# Antibody Fv variants against the prophage regulator AlpA

Target, the prophage CP4-57 regulatory protein AlpA from Gammaproteobacteria: MKIQTTTFIPVQRKPKDRLVRERECRAITGLARQRRWELEKQGKFPKRVYLGKRSVAWRLSDLEKWIEEVSENGLI

Starting antibody Fv: VH: QITLKESGPTLVKPTQTLTLTCTFSGFSPSGSIVHDSWIRQPPGKALEWLALINPNGPAVNNPSLKSRLTVTKDTSKNQVVLTMTNMDPVDTATYYCARLDMDTQDEYWGQGTLVTVSS VL: DIQMTQSPSSLSTSVGDRVTITCRASQGINKDLAWYQQKPGKAPKLLIYEASSLASGVASRFSGSGSGTDFTFTISSLQPEDVATYFCQQSYTPARTFGQGTKLEIK

Predicted starting complex, target first:
Amino acid sequence: MKIQTTTFIPVQRKPKDRLVRERECRAITGLARQRRWELEKQGKFPKRVYLGKRSVAWRLSDLEKWIEEVSENGLI
Amino acid sequence: QITLKESGPTLVKPTQTLTLTCTFSGFSPSGSIVHDSWIRQPPGKALEWLALINPNGPAVNNPSLKSRLTVTKDTSKNQVVLTMTNMDPVDTATYYCARLDMDTQDEYWGQGTLVTVSS
Amino acid sequence: DIQMTQSPSSLSTSVGDRVTITCRASQGINKDLAWYQQKPGKAPKLLIYEASSLASGVASRFSGSGSGTDFTFTISSLQPEDVATYFCQQSYTPARTFGQGTKLEIK
């Protein structure tokens, strides 16, 4: 058995990536939903991941990359 | 009770590095979705935002100061630390930390700490 | 960088009067604007978020309106305890900016 039993570590303890929902996305990015929508339409914000009919999320890694880009370029 | 407290030196000399710590008390350590900030206010002047911090993610620093600012987080101590290099008398201000709880929309501020930069 | 310009810079008026303070953003910021009150020696207190939403525990005489670039903060009937400096803040970008403040005094 190769569980990667090499000791599976739950994603929440040491996540390399995970999905985040609206409230956490707002906390991480500091942006309201409408502004993120505008940026996404311009190709300047990570695309939403749909989890259901009206359920959306974002990859944490995508949000972190976006933050690095805006911090380096001074903003959007 | 929920509190935030800024701590660190109140007097620094020009060119020195300032280190301020914000300690959070009364918050759930693992369940909270929060939005933290460092803000300063020179005496008699407008508020100036310094950094936006997610306790579990990267900080966004004010671009006019970003080469001087480093924000680090210590979730085990419920602390956020601001480091600001090459202090100058114009950096004299009251420094605040603040937290917005994204679930309740309640916003909490520390009492602030006055940092004076002079010879 | 988004500049926030408040008007007026200071205002002196009477108890019971209606107070209006405006804030203009240098570009459209949707409704991503907050209003803060700061009394001398105290930390700022959030009054209004998302342009018009009243923060918890804030008196109903305070209100806000606007979207885009032009925003208004109103005290419907000034009370003595409302003497303070008032600031707007945009949250449209991660790099928040504040208005320069409006000092409100009682005549």

The site on AlpA was mostly helical. It included the charged residues Arg23, Glu24 and Arg26, an uncharged stretch from Ala27 into a loop at Gly30 and Leu31, and a polar group formed by Gln34, Arg35 and Glu38. Loop residues Arg18 and Ile76 and a helical surface between Leu60 and Ser71 also contributed.

Binder residues carry the prefix H: for the heavy chain or L: for the light chain, and residues without a prefix belong to the target. Numbering is sequential along each chain and follows no antibody scheme. All structures and outcomes came from comparing computed models, and none was measured. Each variant was made from the current lead, initially the starting Fv.

## 1. L:Glu50Trp

L:Glu50Trp was a predicted loss for binding. In the starting Fv, this CDR-L2 glutamate formed a salt bridge with Arg26, whereas the variant could not be placed reliably on the target. Tryptophan can stack against arginine, but here its bulky, neutral ring was apparently a poor substitute for a negative charge. The mutation was dropped.

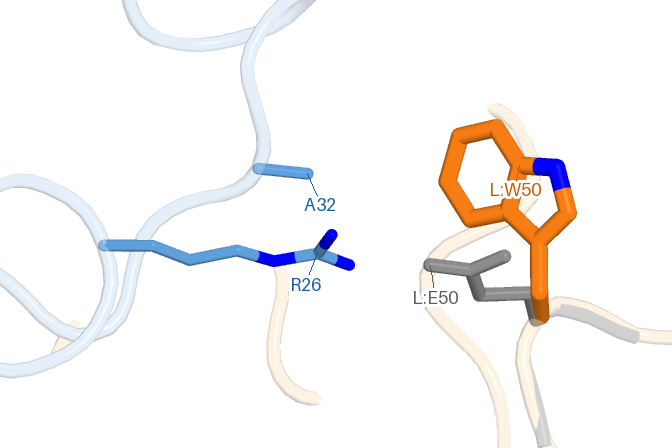
L:Glu50Trp laid onto the earlier pose near Arg26 and Ala32, with the old side chain in gray, the new one in orange and target residues in blue. In every panel, a dashed line is a polar contact in that particular model; the description keeps to bonds found in a majority of the models.

## 2. L:Tyr92Asp

L:Tyr92Asp pushed predicted binding downward. The CDR-L3 tyrosine had hydrogen-bonded to Arg35 and Glu38 while resting against Arg35. No dependable model of the complex emerged with aspartate. Although its charge might seem to suit the arginine, it probably lacked the reach and packing surface of the ring, and Glu38 may have repelled it. The starting Fv remained the current lead.

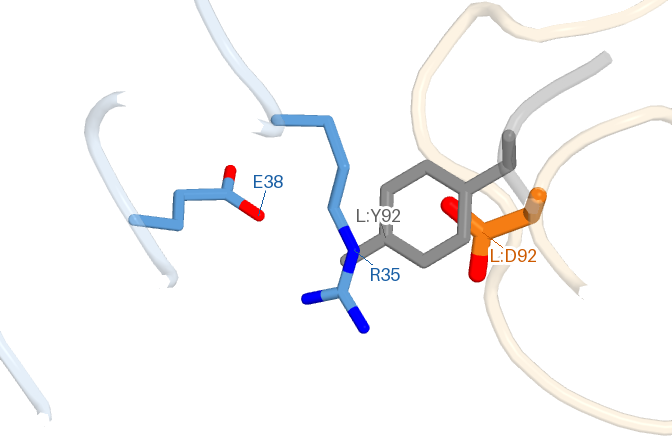
L:Tyr92Asp superimposed on the earlier pose, with target Arg35 and Glu38.

## 3. L:Tyr92Leu

Under L:Tyr92Leu, predicted affinity for the target went down. Leucine offered hydrophobic bulk, but no flat ring to lie against Arg35 and no hydroxyl for hydrogen bonding, and the binding geometry became uncertain. Together with the aspartate result, this suggested that the position needed packing and polar contacts from the same side chain. The tyrosine was kept.

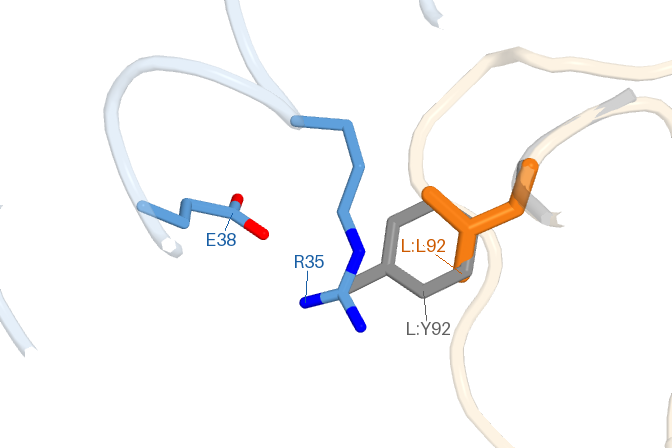
L:Tyr92Leu laid onto the earlier pose beside target Arg35 and Glu38.

## 4. L:Thr93Phe

Under L:Thr93Phe, the modelled interface became weaker. This CDR-L3 threonine had only grazed Leu31. A larger hydrophobic residue can sometimes improve such a marginal contact, but the phenylalanine variant had no trustworthy bound arrangement. The ring may have crowded the interface or disturbed the loop, though the contacts did not establish a cause. The current lead was unchanged.

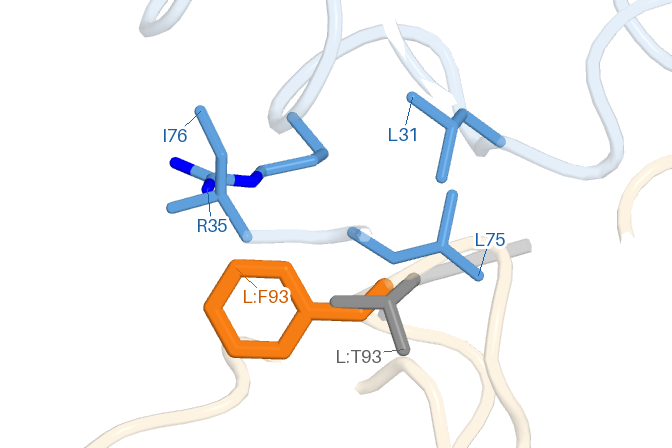
L:Thr93Phe with target Leu31, Arg35, Leu75 and Ile76.

## 5. H:Leu52Gln

H:Leu52Gln was computed to be a loss for binding. The CDR-H2 leucine had made only glancing contact with Thr29 and Gly30, and with glutamine the placement of the Fv was unclear. So little direct contact hardly explained the result. One possibility was that leucine supported the loop through hydrophobic packing that a polar amide could not supply. The mutation was not carried forward.

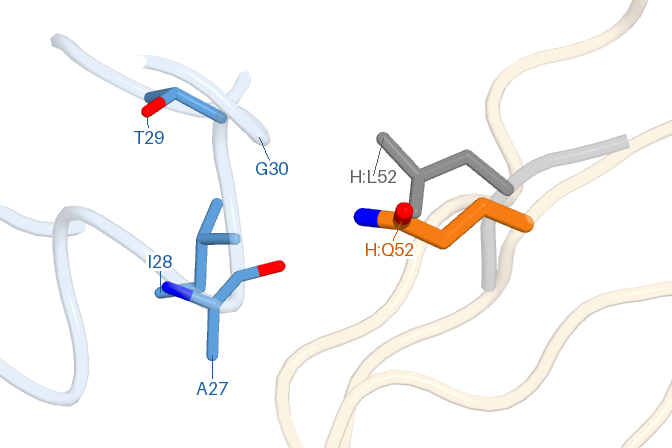
H:Leu52Gln overlaid on the earlier pose, with target Ala27, Ile28, Thr29 and Gly30.

## 6. H:Asn56Arg

H:Asn56Arg pushed predicted binding upward. The asparagine, in CDR-H2, had made no consistent contact with AlpA. The longer arginine reached Leu60 and packed against it, although it also brought a positive charge close to Arg18. The added packing presumably outweighed that repulsion, since arginine has a nonpolar stem as well as a charged tip. This variant became the current lead.

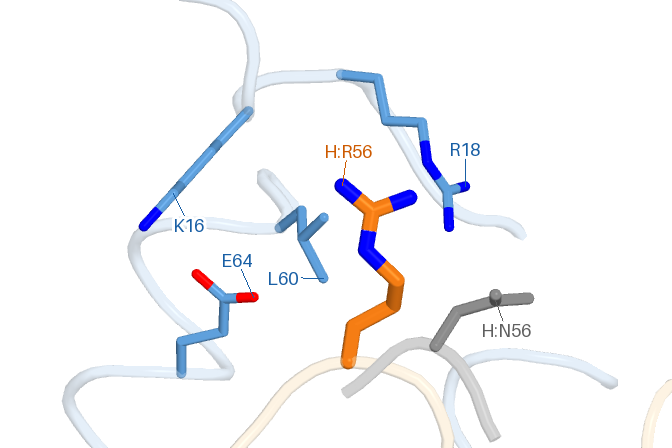
H:Asn56Arg with target Lys16, Arg18, Leu60 and Glu64.

## 7. L:Asn30Gln

Under L:Asn30Gln, expected affinity fell sharply. In the current lead, this CDR-L1 asparagine hydrogen-bonded to Gln34 and Glu38 and lay against Gln34. Glutamine retained the amide and added just one methylene, yet no reliable complex was obtained. The hydrogen bonds probably depended on holding the amide at a particular distance from the backbone. The variant was set aside.

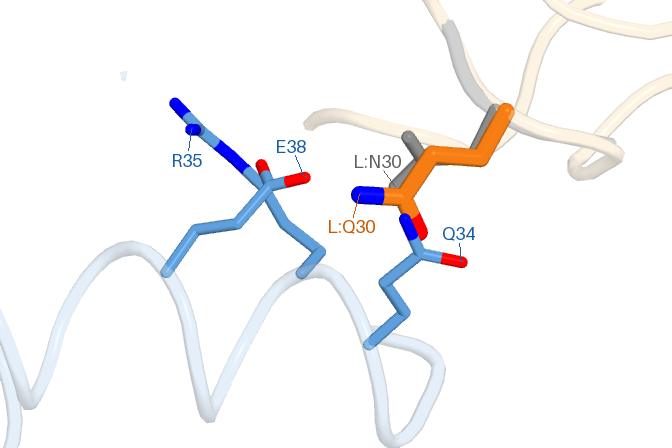
L:Asn30Gln laid onto the earlier pose, with target Gln34, Arg35 and Glu38.

## 8. L:Asn30Thr

With L:Asn30Thr, the interface was predicted to become much weaker. The model gave no settled position for the Fv. Threonine is small and polar, but its hydroxyl sits closer to the backbone than the asparagine amide does, and it likely could not reproduce the bonds to Gln34 and Glu38. The current lead kept its asparagine.

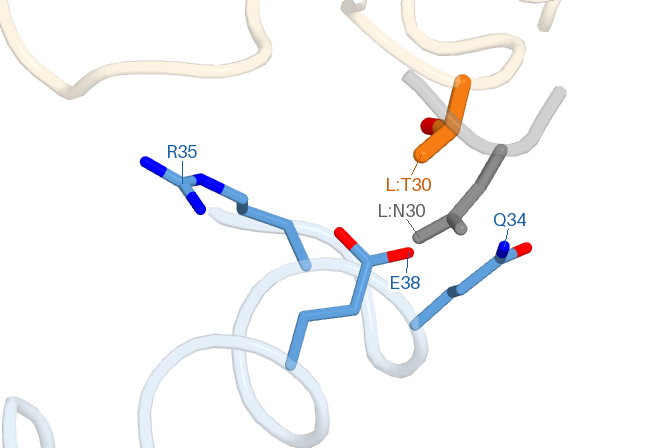
L:Asn30Thr beside target Gln34, Arg35 and Glu38.

## 9. H:Gly57Asn

H:Gly57Asn was a large loss for predicted binding. This CDR-H2 glycine had no persistent target contact, and the variant's binding mode was unresolved, so contacts offered no explanation. Glycine may have allowed a backbone turn or a close approach to AlpA that a side chain obstructed. The mutation was discarded.

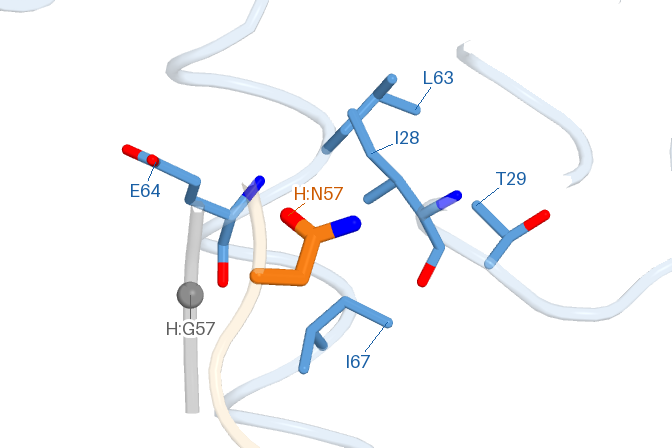
H:Gly57Asn superimposed on the earlier pose, with target Ile28, Thr29, Leu63, Glu64 and Ile67.

## 10. L:Arg96Asn

L:Arg96Asn drove computed binding steeply downward. The CDR-L3 arginine had lain against Gly30 and hydrogen-bonded to its backbone. A target glycine leaves the main chain accessible, which suits a long hydrogen-bond donor. Asparagine was probably too short to span the gap, and the variant lacked a convincing fit to AlpA. The arginine stayed.

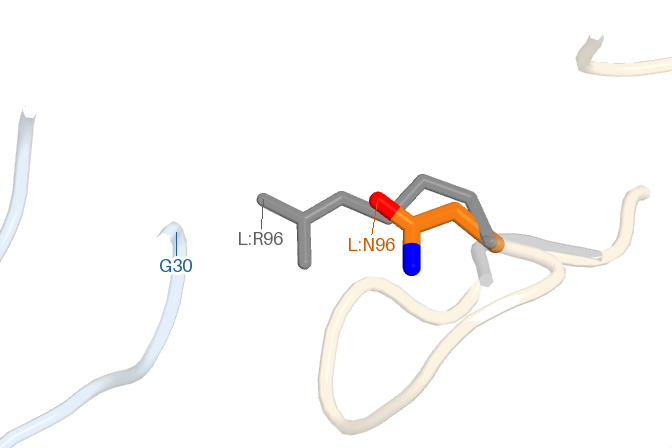
L:Arg96Asn overlaid on the earlier pose near target Gly30.

## 11. H:His35Val

Under H:His35Val, modelled affinity went down. The CDR-H1 histidine had packed against Ala27, while the contacts of valine could not be assigned with confidence. Because alanine projects so little from the target, the binder has to supply the reach, and the shorter, branched valine may have left a gap. The current lead still carried H:Asn56Arg alone.

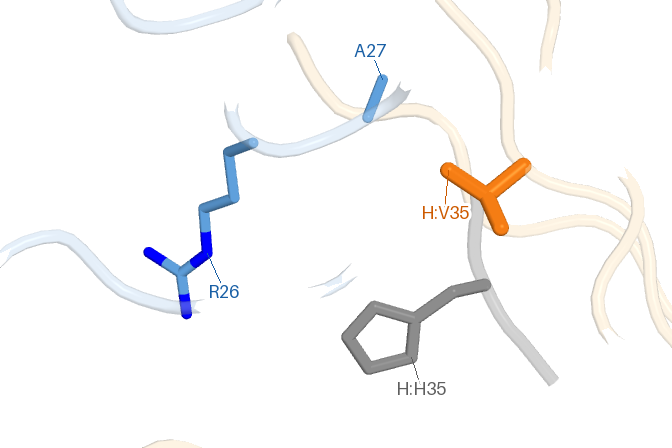
H:His35Val with target Arg26 and Ala27.

## 12. L:Asn30Gly

Under L:Asn30Gly, the computed interface became far weaker. Glycine removed the side chain that had engaged Gln34 and Glu38, and no well-defined complex remained. Added loop flexibility may have contributed, but the simplest reading, shared with glutamine and threonine, was the loss of a precisely placed amide. The mutation was not kept.

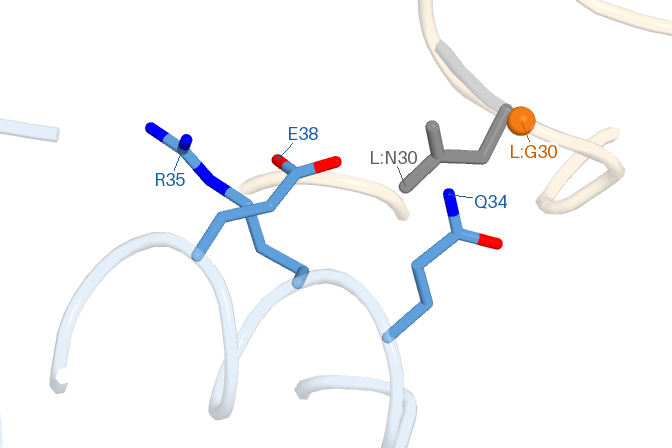
L:Asn30Gly laid onto the earlier pose near target Gln34, Arg35 and Glu38.

## 13. H:Pro58Gly

H:Pro58Gly was a large predicted gain for binding. In the current lead, this CDR-H2 proline had packed against Ile67 and Glu68, whereas glycine only brushed Ile67. New contacts appeared elsewhere in the loop: H:Asn54 hydrogen-bonded to the backbone of Ile28, H:Pro55 settled against Ala27, and H:Arg56 gained packing against Ile28.

Exchanging the most constrained residue for the most flexible one plausibly let the loop sit better on the target, more than repaying the local loss of contact. The variant, now H:Asn56Arg/H:Pro58Gly, became the current lead.

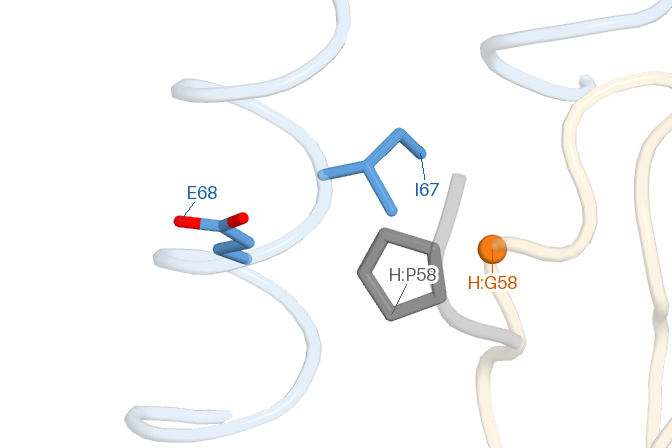
H:Pro58Gly with target Ile67 and Glu68.

## 14. L:Asn30His

L:Asn30His pushed expected binding strongly downward. Like asparagine, histidine can both donate and accept hydrogen bonds, but this variant could not be positioned with any certainty. Its larger ring presumably failed to match the geometry that asparagine had presented to Gln34 and Glu38. The current lead was retained.

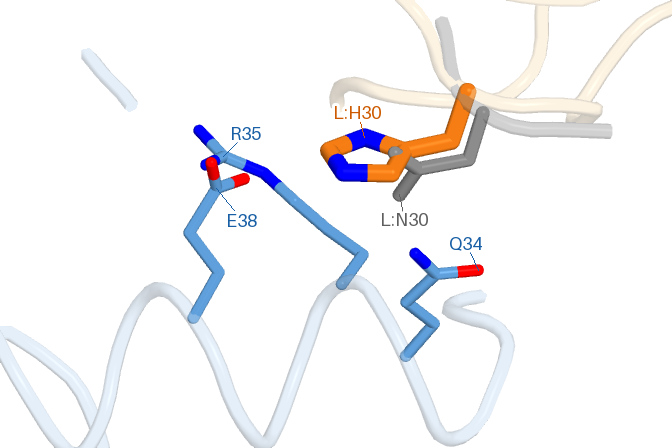
L:Asn30His alongside target Gln34, Arg35 and Glu38.

## 15. H:Arg56His

Under H:Arg56His, predicted affinity went up. In the current lead, the CDR-H2 arginine had packed against Ile28, Leu60 and Glu64 and formed a salt bridge with Glu64, but it still lay near the like charge of Arg18. Histidine gave up the Glu64 contacts, kept the packing against Ile28 and Leu60, and hydrogen-bonded to Arg18 and Glu24.

A mostly neutral ring seemed to suit this mixed patch better, turning Arg18 from a repelling neighbour into a partner while retaining packing that the original asparagine had lacked. The mutation was kept.

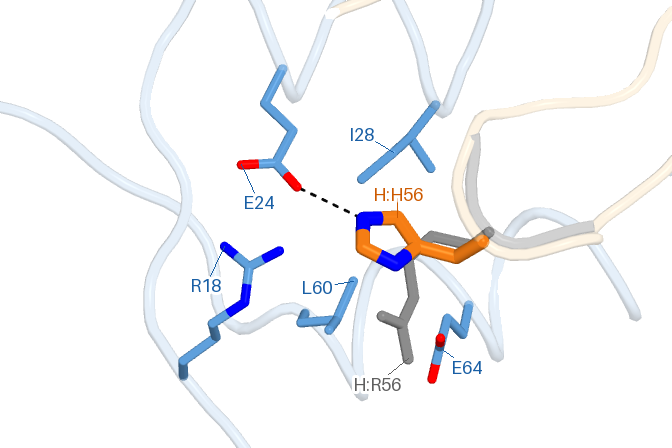
H:Arg56His with target Arg18, Glu24, Ile28, Leu60 and Glu64.

## The best design

The best design overall was variant 15, which differed from the start by H:Asn56His/H:Pro58Gly, both in CDR-H2. It was predicted to bind far better than the starting Fv, and its interface was modelled with confidence.

Final sequence: VH: QITLKESGPTLVKPTQTLTLTCTFSGFSPSGSIVHDSWIRQPPGKALEWLALINPHGGAVNNPSLKSRLTVTKDTSKNQVVLTMTNMDPVDTATYYCARLDMDTQDEYWGQGTLVTVSS VL: DIQMTQSPSSLSTSVGDRVTITCRASQGINKDLAWYQQKPGKAPKLLIYEASSLASGVASRFSGSGSGTDFTFTISSLQPEDVATYFCQQSYTPARTFGQGTKLEIK

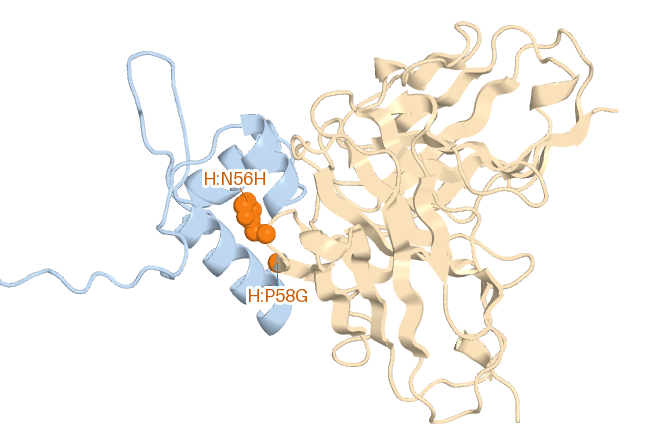
The whole final complex, with AlpA in pale blue, the Fv in pale orange and the changes H:Asn56His/H:Pro58Gly as orange spheres.

## What AlpA wants from a binder

On the light chain, the predictions favored polar side chains of specific length and shape. These were the short amide of L:Asn30 at Gln34 and Glu38, the acid of L:Glu50 at Arg26, the hydroxyl-bearing ring of L:Tyr92 at Arg35 and Glu38, and the long donor L:Arg96 at the Gly30 backbone. Every replacement tried at these positions lowered predicted binding, most severely at L:Asn30 and L:Arg96.

On the heavy chain, they favored close contact around Ala27 and Ile28. H:His35 and H:Asn54 bonded to the target backbone there, H:Pro55 added packing, and H:His56 combined packing with hydrogen bonds to Arg18 and Glu24. H:Gly57 and H:Gly58 were preferred over the alternatives tried, probably for the loop shape they allowed.

The final model also included a salt bridge from H:Asp103 to Arg23, a backbone hydrogen bond from H:Ala59 to Ser71, and packing by H:Ile33, H:Val60, H:Met102 and L:Pro94. These positions were never varied, so their preferences remained untested.

The predictions disfavored a bulky ring in place of L:Thr93, a polar amide in place of H:Leu52 or H:Gly57, and a short branched residue in place of H:His35, even though the first three positions had little or no target contact when changed. Overall, they favored preserving the light chain's polar contacts while giving CDR-H2 the freedom to pack against Ile28 and Leu60, preferably without a positive charge beside Arg18.